The target is an HPt domain-containing protein from Bacillota.

Target sequence: MNIRECYDTIGADFEDVLGRLGSESLIQRFALKFIDDGSYNELTEALAEKNAEKAFRAAHTLKGICLNLGLKNLYTVSSDLTEKLRGRELDGYEALYEKVSEQYKITVNALKSVE

Starting binder sequence: MTEEEIEALLAEFAERHREAYGGEVLPFDPALWKRDPAKFLRQIEAAIERTDDGEGFNILLRIYALVRRAQ

The predicted pose of the binder on its target:
């Protein structure tokens, strides 16, 4: 599967990212770098530790990367969790985190299939 | 306005780099983005591939897009 097909599969906006980064090969290299990005793991660990400050920073970073890479679905759920965590209140985070976890797995699994 | 945003992001990355690495040379020449943007963008590409933290990755991605658009 090529990177354009991958973006179509996960509902991402390939043409928007192409306009910003300029080439399909560059999009592929930067998007595949995302597979190794630690922000999602940092978010998961911070929530397990009940460290709302670290969780907010990790969610905010993940949201920003998704925006810049055009990973629209993961961006949307990461943004929702970021807004929840902005007040540093953890009460009720679990449902928002589950949506992030689901979209993260979908996104990363799709990116791993790019050749 | 775009120039101001680029300069702010360059400064933010430099501060993070200094905090993380002490006095290590930046992976790009921040003065190049106006003078030789093609060379600057190649340096940012390499920096993106070498970065090991999400905040640095995010900043570099945004610098890349803004400098490219300013062309």
């Amino acid at each position: 599967m090529n990177i354009r097909e991958c973006y179509d599969t996960i509902g991402a906006d390939f043409e928007d990212v192409l306009g910003r980064l300029g080439s399909e090969s560059l999009i592929q290299r930067f998007a595949l770098k995302f597979i190794d990005d630690g922000s999602y793991n940092e978010l998961t660990e911070a929530l397990a530790e009940k460290n709302a400050e670290k969780a907010f920073r990790a969610a905010h970073t993940l949201k920003g990367i998704c925006l810049n890479l055009g990973l629209k679905n993961l961006y949307t759920v990461s943004s929702d969790l970021t807004e929840k965590l902005r007040g540093r209140e953890l009460d009720g985070y679990e449902a928002l985190y589950e949506k992030v976890s689901e979209q993260y797995k979908i996104t990363v699994n799709a990116l791993k299939s790019v050749e | 306005m775009t120039e101001e945003e680029i300069e702010a992001l360059l400064a933010e990355f430099a501060e993070r780099h200094r905090e993380a690495y002490g006095g290590e040379v930046l992976p790009f020449d921040p003065a190049l983005w106006k003078r030789d943007p093609a060379k600057f963008l190649r340096q940012i590409e390499a920096a993106i591939e070498r970065t090991d933290d999400g905040e640095g990755f995010n900043i570099l991605l945004r610098i890349y897009a803004l400098v490219r658009r300013a062309q």

Every structure here is generated by a model, and every effect on binding is predicted from those structures rather than measured.

## Serine at 50

What happens when the binder changes from R to S at position 50? Predicted binding is about the same, so the starting design remains the incumbent. R50, on the binder's second helix, only grazes target K33, and serine makes no lasting contact. The long, charged side chain seems to contribute little here.

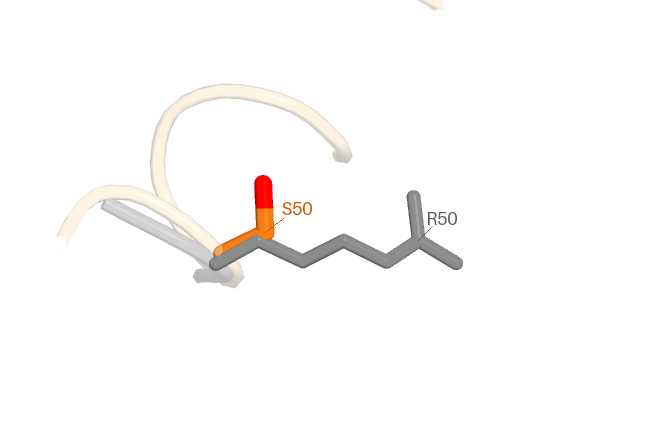
The R to S replacement at position 50, with the old side chain in gray and the new one in orange; target residues, blue in these close-ups, are too distant to appear here. Throughout, dashed lines are the polar contacts of just the one model drawn; a bond that most other predictions lack is treated as absent in the text.

## Phenylalanine at 64

How does Y to F at position 64 fare? The mutant is predicted to bind more tightly and becomes the incumbent. Both rings rest against target L21, L26 and F30 from the binder's third helix. The only chemical difference is tyrosine's hydroxyl, which has no hydrogen-bond partner on the target. This greasy patch probably prefers a ring without a polar group to accommodate.

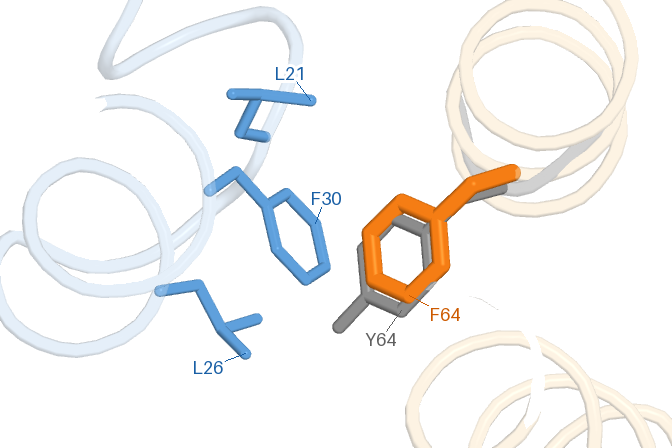
Y to F at position 64, with target L21, L26 and F30.

## Glutamine at 50

What about R to Q at position 50? The replacement is predicted to be tolerated, with no real gain, and the incumbent stays. Glutamine brushes target K33 just as arginine does. Together with the serine result, this suggests that the position does not need its positive charge.

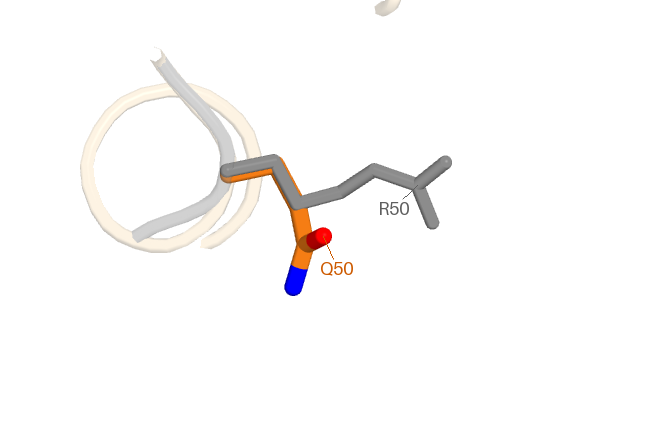
R to Q at position 50, with no target residue close enough to draw.

## Alanine at 66

Does L to A at position 66 matter? It is predicted to be advantageous, and this mutant takes over as the incumbent. Neither side chain, on the third helix, keeps contact with the target. Elsewhere, though, binder E19 gains a salt bridge to target R57 and binder E55 settles against that same arginine, while binder F57 leaves target F34. The smaller residue may let the helices sit differently, but any such effect is indirect.

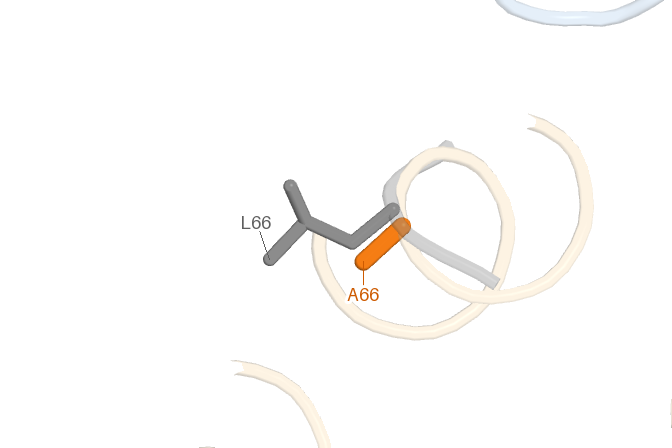
L to A at position 66, with no target residue near enough to show.

## Leucine at 45, tyrosine at 64

What comes of pairing E to L at position 45 with F to Y at position 64? The mutant is predicted to bind far more weakly and is dropped. E45, on the second helix, lies against target L26, R29 and F30 and forms a salt bridge with R29. Leucine keeps the two hydrophobic neighbors but loses the arginine. Meanwhile, Y64 still reaches target L21 and L26 but loses F30. Tyrosine has already compared poorly with phenylalanine, so the broken salt bridge cannot take all the blame.

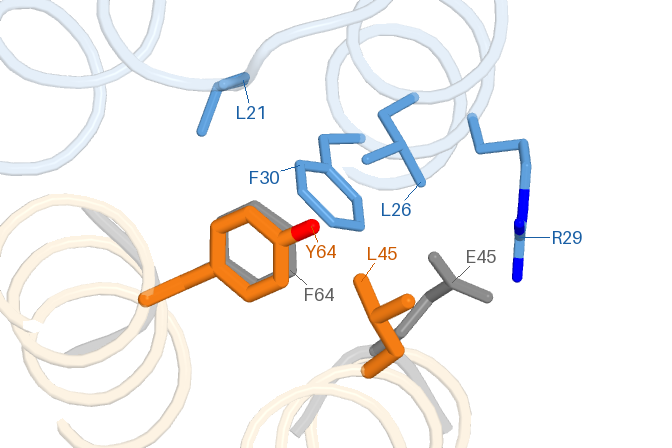
E to L at position 45 and F to Y at position 64, with target L21, L26, R29 and F30.

## Aspartate at 45

What does E to D at position 45 do? Weaker binding is predicted, and the incumbent holds. Aspartate preserves the salt bridge to target R29 and the contact with F30, but no longer nestles against L26 or R29. Binder E19 and E55 also lose contacts with target R57. Charge alone appears insufficient: glutamate's extra carbon probably lets it cover nonpolar surface while pairing with the arginine.

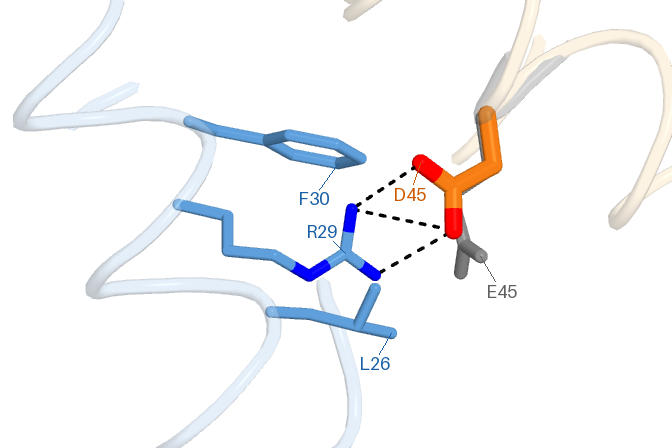
E to D at position 45, with target L26, R29 and F30.

## Glutamines at 49 and 62

How does the binder respond to E to Q at position 49 together with R to Q at position 62? This mutant is predicted to bind more tightly, making it the new incumbent. On the second helix, Q49 trades a salt bridge with target R29 for a hydrogen bond to that residue's backbone, and keeps its own backbone bond to target K33. Unlike a carboxylate, an amide can donate a hydrogen bond, which may help here.

Position 62 only skims target N68 before and after, while nearby binder N58 gains a hydrogen bond to the backbone of target I65. Neither replacement is tested alone, so the credit stays with the pair.

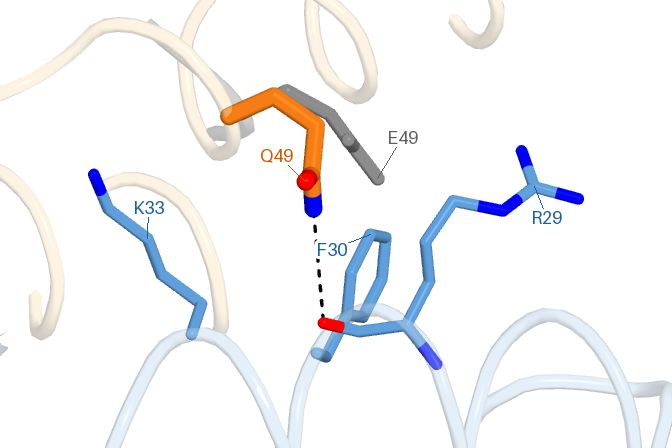
E to Q at position 49, with target R29, F30 and K33.

## Aspartate at 4

Is there any effect from E to D at position 4? Predicted binding hardly moves, and the incumbent is unchanged. The residue sits early in the binder's first helix, where neither acid holds a contact with the target, so shortening it costs no interaction.

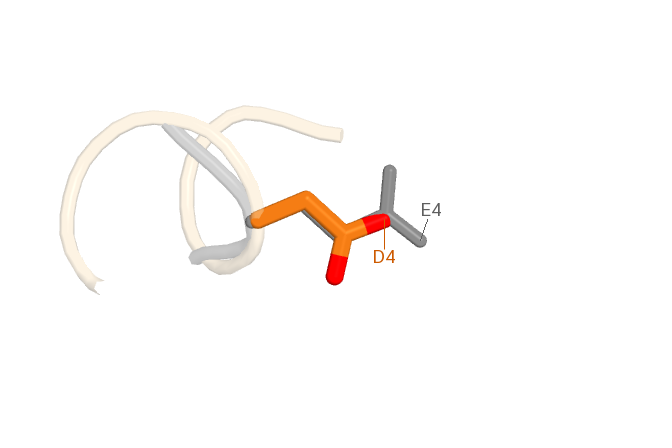
E to D at position 4, with no target residue within drawing range.

## Glutamate at 25

What follows from V to E at position 25? The replacement is predicted to be neutral and is not kept. This binder loop position makes no sustained contact with the target in either form. Binder E55 stops resting against target R57, apparently at little cost.

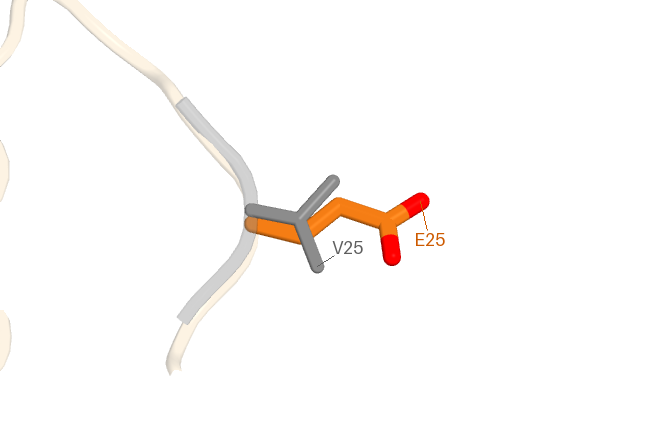
V to E at position 25, with no target residue nearby to show.

## Asparagine at 55

How about E to N at position 55? It is predicted to be damaging, so the incumbent stays. E55, on the third helix, lies against target R57 and T61 and forms a salt bridge with the arginine. Asparagine only grazes T61. The salt bridge from binder E19 to target R57 also goes, as does the bond from binder Q49 to the backbone of target R29. These losses come together, and none can be singled out as the cause.

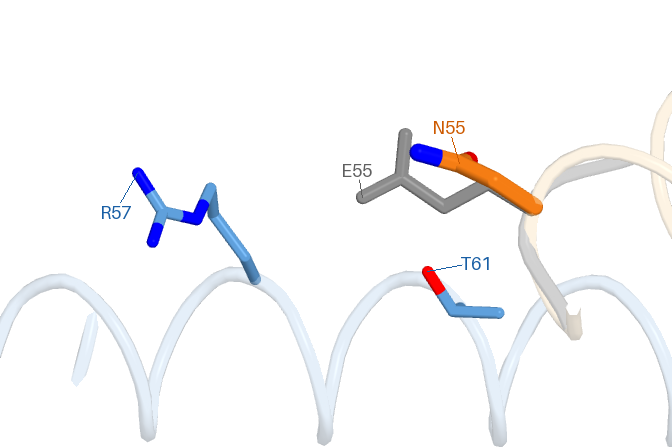
E to N at position 55, with target R57 and T61.

## Lysine at 55

And E to K at position 55? The mutant is predicted to bind about as well as the incumbent, which keeps its place. Like asparagine, lysine merely brushes target T61, and both salt bridges to target R57 disappear. Losing those bridges therefore cannot by itself explain the asparagine result. Lysine's greater comfort in a helix might account for the difference, but the contacts do not settle it.

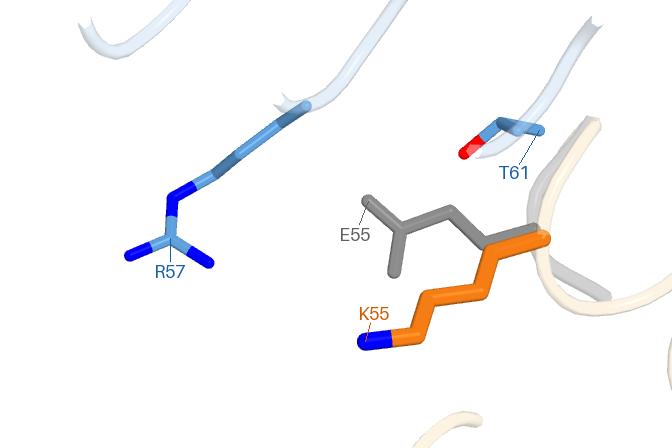
E to K at position 55, with target R57 and T61.

## Lysine at 58

Where does N to K at position 58 lead? It is predicted to be tolerated, without displacing the incumbent. From the third helix, N58 sits against target G64 and I65 and hydrogen-bonds to N68 and the I65 backbone. Lysine keeps only the G64 contact, and the salt bridges to target R57 vanish. New contacts may compensate, since binder E55 bonds to target T61 and binder F57 reaches target F34.

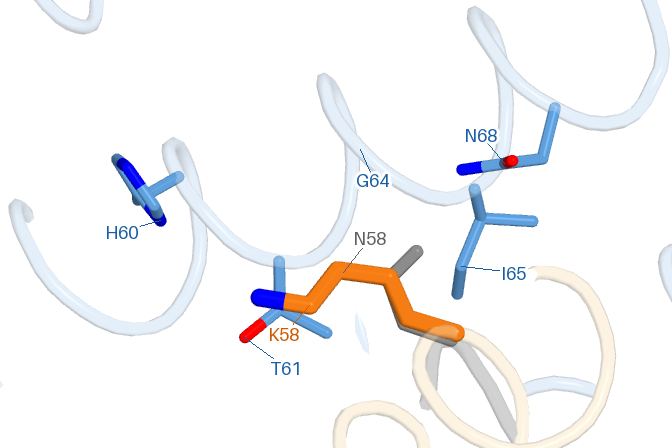
N to K at position 58, with target H60, T61, G64, I65 and N68.

## Methionine at 64

What is the effect of F to M at position 64? Much weaker binding is predicted, and the incumbent keeps its phenylalanine. Methionine still touches target L21 and F30 but loses L26, and contacts with target R29 and R57 slip too. New backbone hydrogen bonds to target K33 and R20 do not appear to compensate. A flexible, hydrophobic chain probably covers this patch less well than a broad, rigid ring.

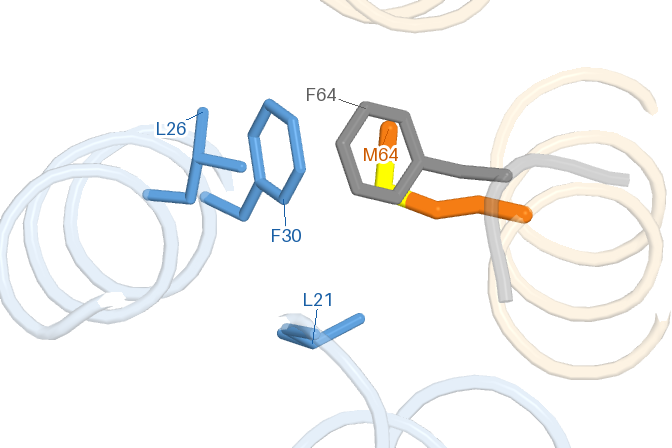
F to M at position 64, with target L21, L26 and F30.

## Isoleucine at 2, valine at 51

What if T to I at position 2 accompanies T to V at position 51? The prediction is essentially unchanged, and neither replacement is carried forward. Position 2 has no stable target contact either way. Position 51, in the loop between the second and third helices, bonds to target K33 through its backbone. Valine, similar in shape to threonine, keeps that bond, so the hydroxyl seems dispensable.

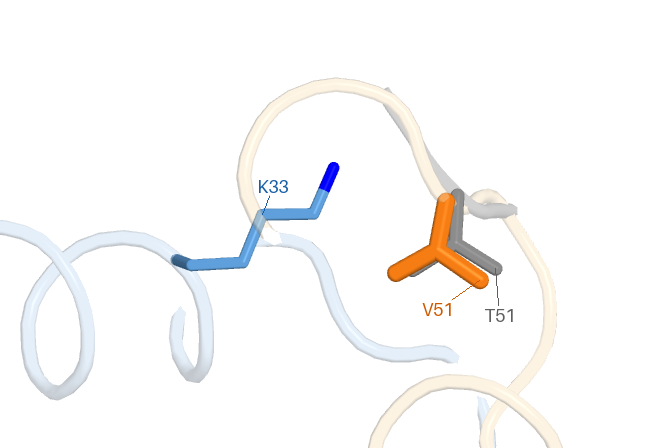
T to V at position 51, with target K33.

## Arginine at 51

How does T to R at position 51 turn out? The mutant is predicted to bind more weakly, leaving the incumbent in place. The backbone bond to target K33 survives, and the only loss is binder E55's contact with target R57, which other mutants shed harmlessly. The contacts thus explain little. A long, positive side chain may simply be unwelcome beside a lysine, where compact threonine and valine both fit.

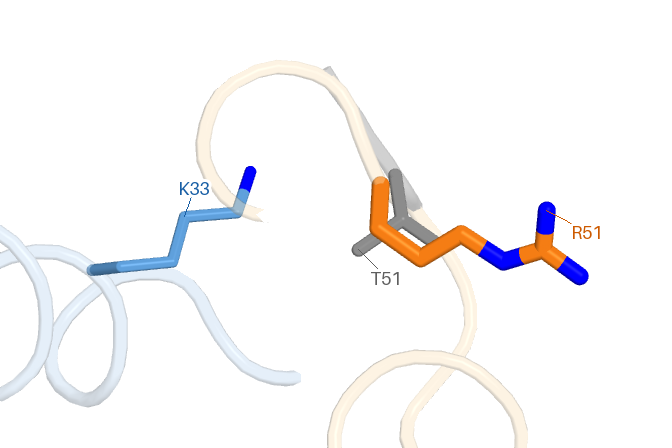
T to R at position 51, with target K33.

## Lysine at 41, glutamate at 50

What results from L to K at position 41 plus R to E at position 50? The pair is predicted to be damaging and is set aside. Both lie on the second helix: position 41 stays clear of the target, and position 50 still only skims target K33. Binder Q49 loses its bond to the backbone of target R29. Replacing the leucine might disturb the binder's own core, but the charge reversal could also be responsible.

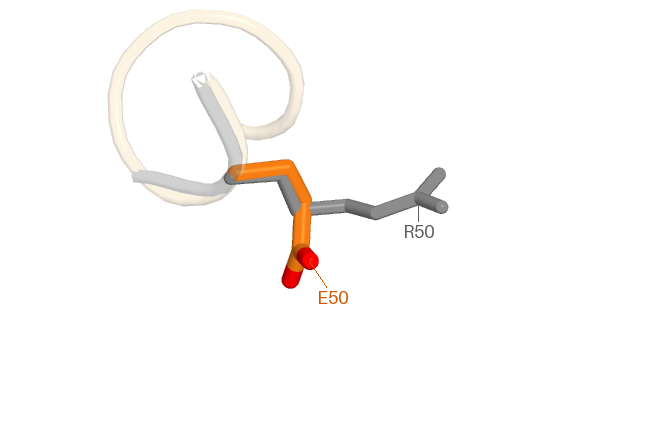
R to E at position 50, with no target residue close enough to include.

## Valine at 48, histidine at 57

How do I to V at position 48 and F to H at position 57 work together? Binding is predicted to weaken, so the incumbent remains. Valine still meets target F30, though with a smaller side chain. Binder F57 lies against target K33, D37 and I65; histidine keeps the last two and hydrogen-bonds to D37, but loses K33. Reduced hydrophobic coverage may outweigh the new bond, although the two replacements cannot be separated.

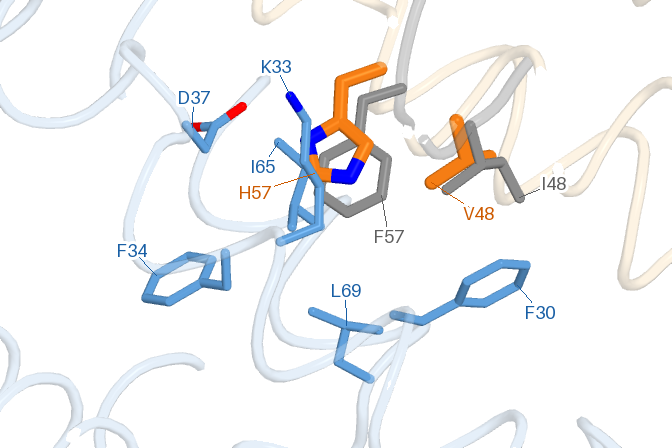
I to V at position 48 and F to H at position 57, with target F30, K33, F34, D37, I65 and L69.

## Phenylalanine at 48

What does I to F at position 48 bring? It is predicted to be severely damaging and is not adopted. The ring touches target F30 from the second helix, as isoleucine does, but binder E45 loses its own contact with F30, and binder E19 loses its salt bridge to target R57. The likely problem is crowding, since binder residues 45, 48, 61 and 64 all gather around this one target ring.

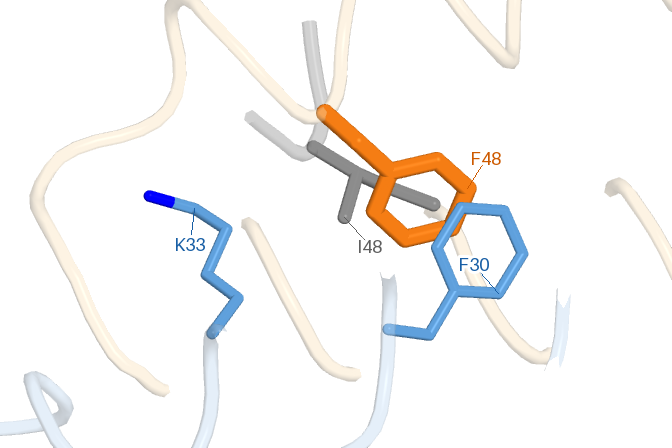
I to F at position 48, with target F30 and K33.

## Arginine at 15, aspartate at 31

What happens with E to R at position 15 and A to D at position 31? This mutant is predicted to bind more weakly, and the incumbent stands. Neither site, in the first helix and a loop respectively, holds a target contact. Yet binder E19, Q49 and N58 lose polar links to target R57, R29 and I65. The effect seems indirect, and the contacts do not reveal which replacement causes it.

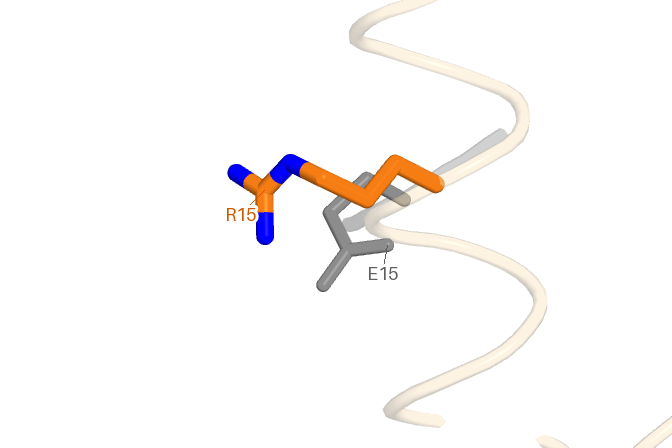
E to R at position 15, with no target residue near enough to draw.

## What the target wants

The best design carries four replacements: E to Q at position 49, R to Q at position 62, Y to F at position 64 and L to A at position 66. It is predicted to bind far more tightly than the starting design, with a confidently modelled interface.

Final binder sequence: MTEEEIEALLAEFAERHREAYGGEVLPFDPALWKRDPAKFLRQIEAAIQRTDDGEGFNILLQIFAAVRRAQ

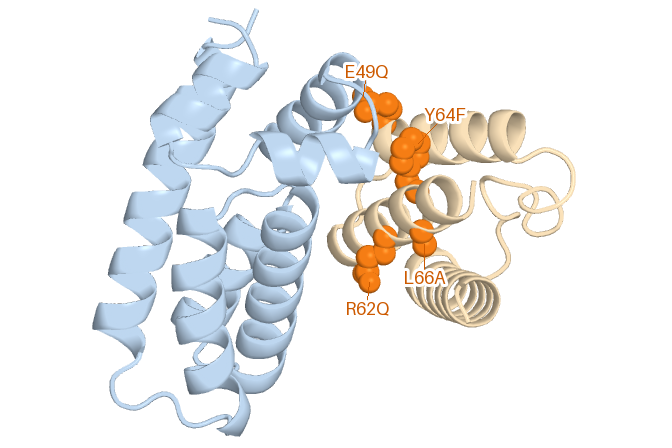
The final complex, with the target in pale blue, the binder in pale orange and the side chains that differ from the start as orange spheres.

Above all, the predictions favor a well-fitted hydrophobic surface over target L21, L26 and F30. Binder position 64 does best with phenylalanine, ahead of tyrosine or methionine, and position 48 suits isoleucine rather than a bulky ring. Binder L61 covers target F30, N68 and L69, while binder R68 meets target G19, L21 and G22, though neither is varied. Binder F57 extends the nonpolar surface to target I65 and is worth keeping on the limited evidence available.

Beside that patch, the predictions favor glutamate at binder position 45, long enough both to cover target L26 and to pair with R29. They also favor glutamines at 49 and 62 as a pair, a compact residue at 51 next to target K33, and alanine at 66, away from the interface.

The salt bridges to target R57 and the hydrogen bonds from binder N58 look more negotiable, as both can be lost with little predicted change. Avoid shortening the acid at 45, crowding 48, removing the ring at 64, or placing arginine at 51 or asparagine at 55.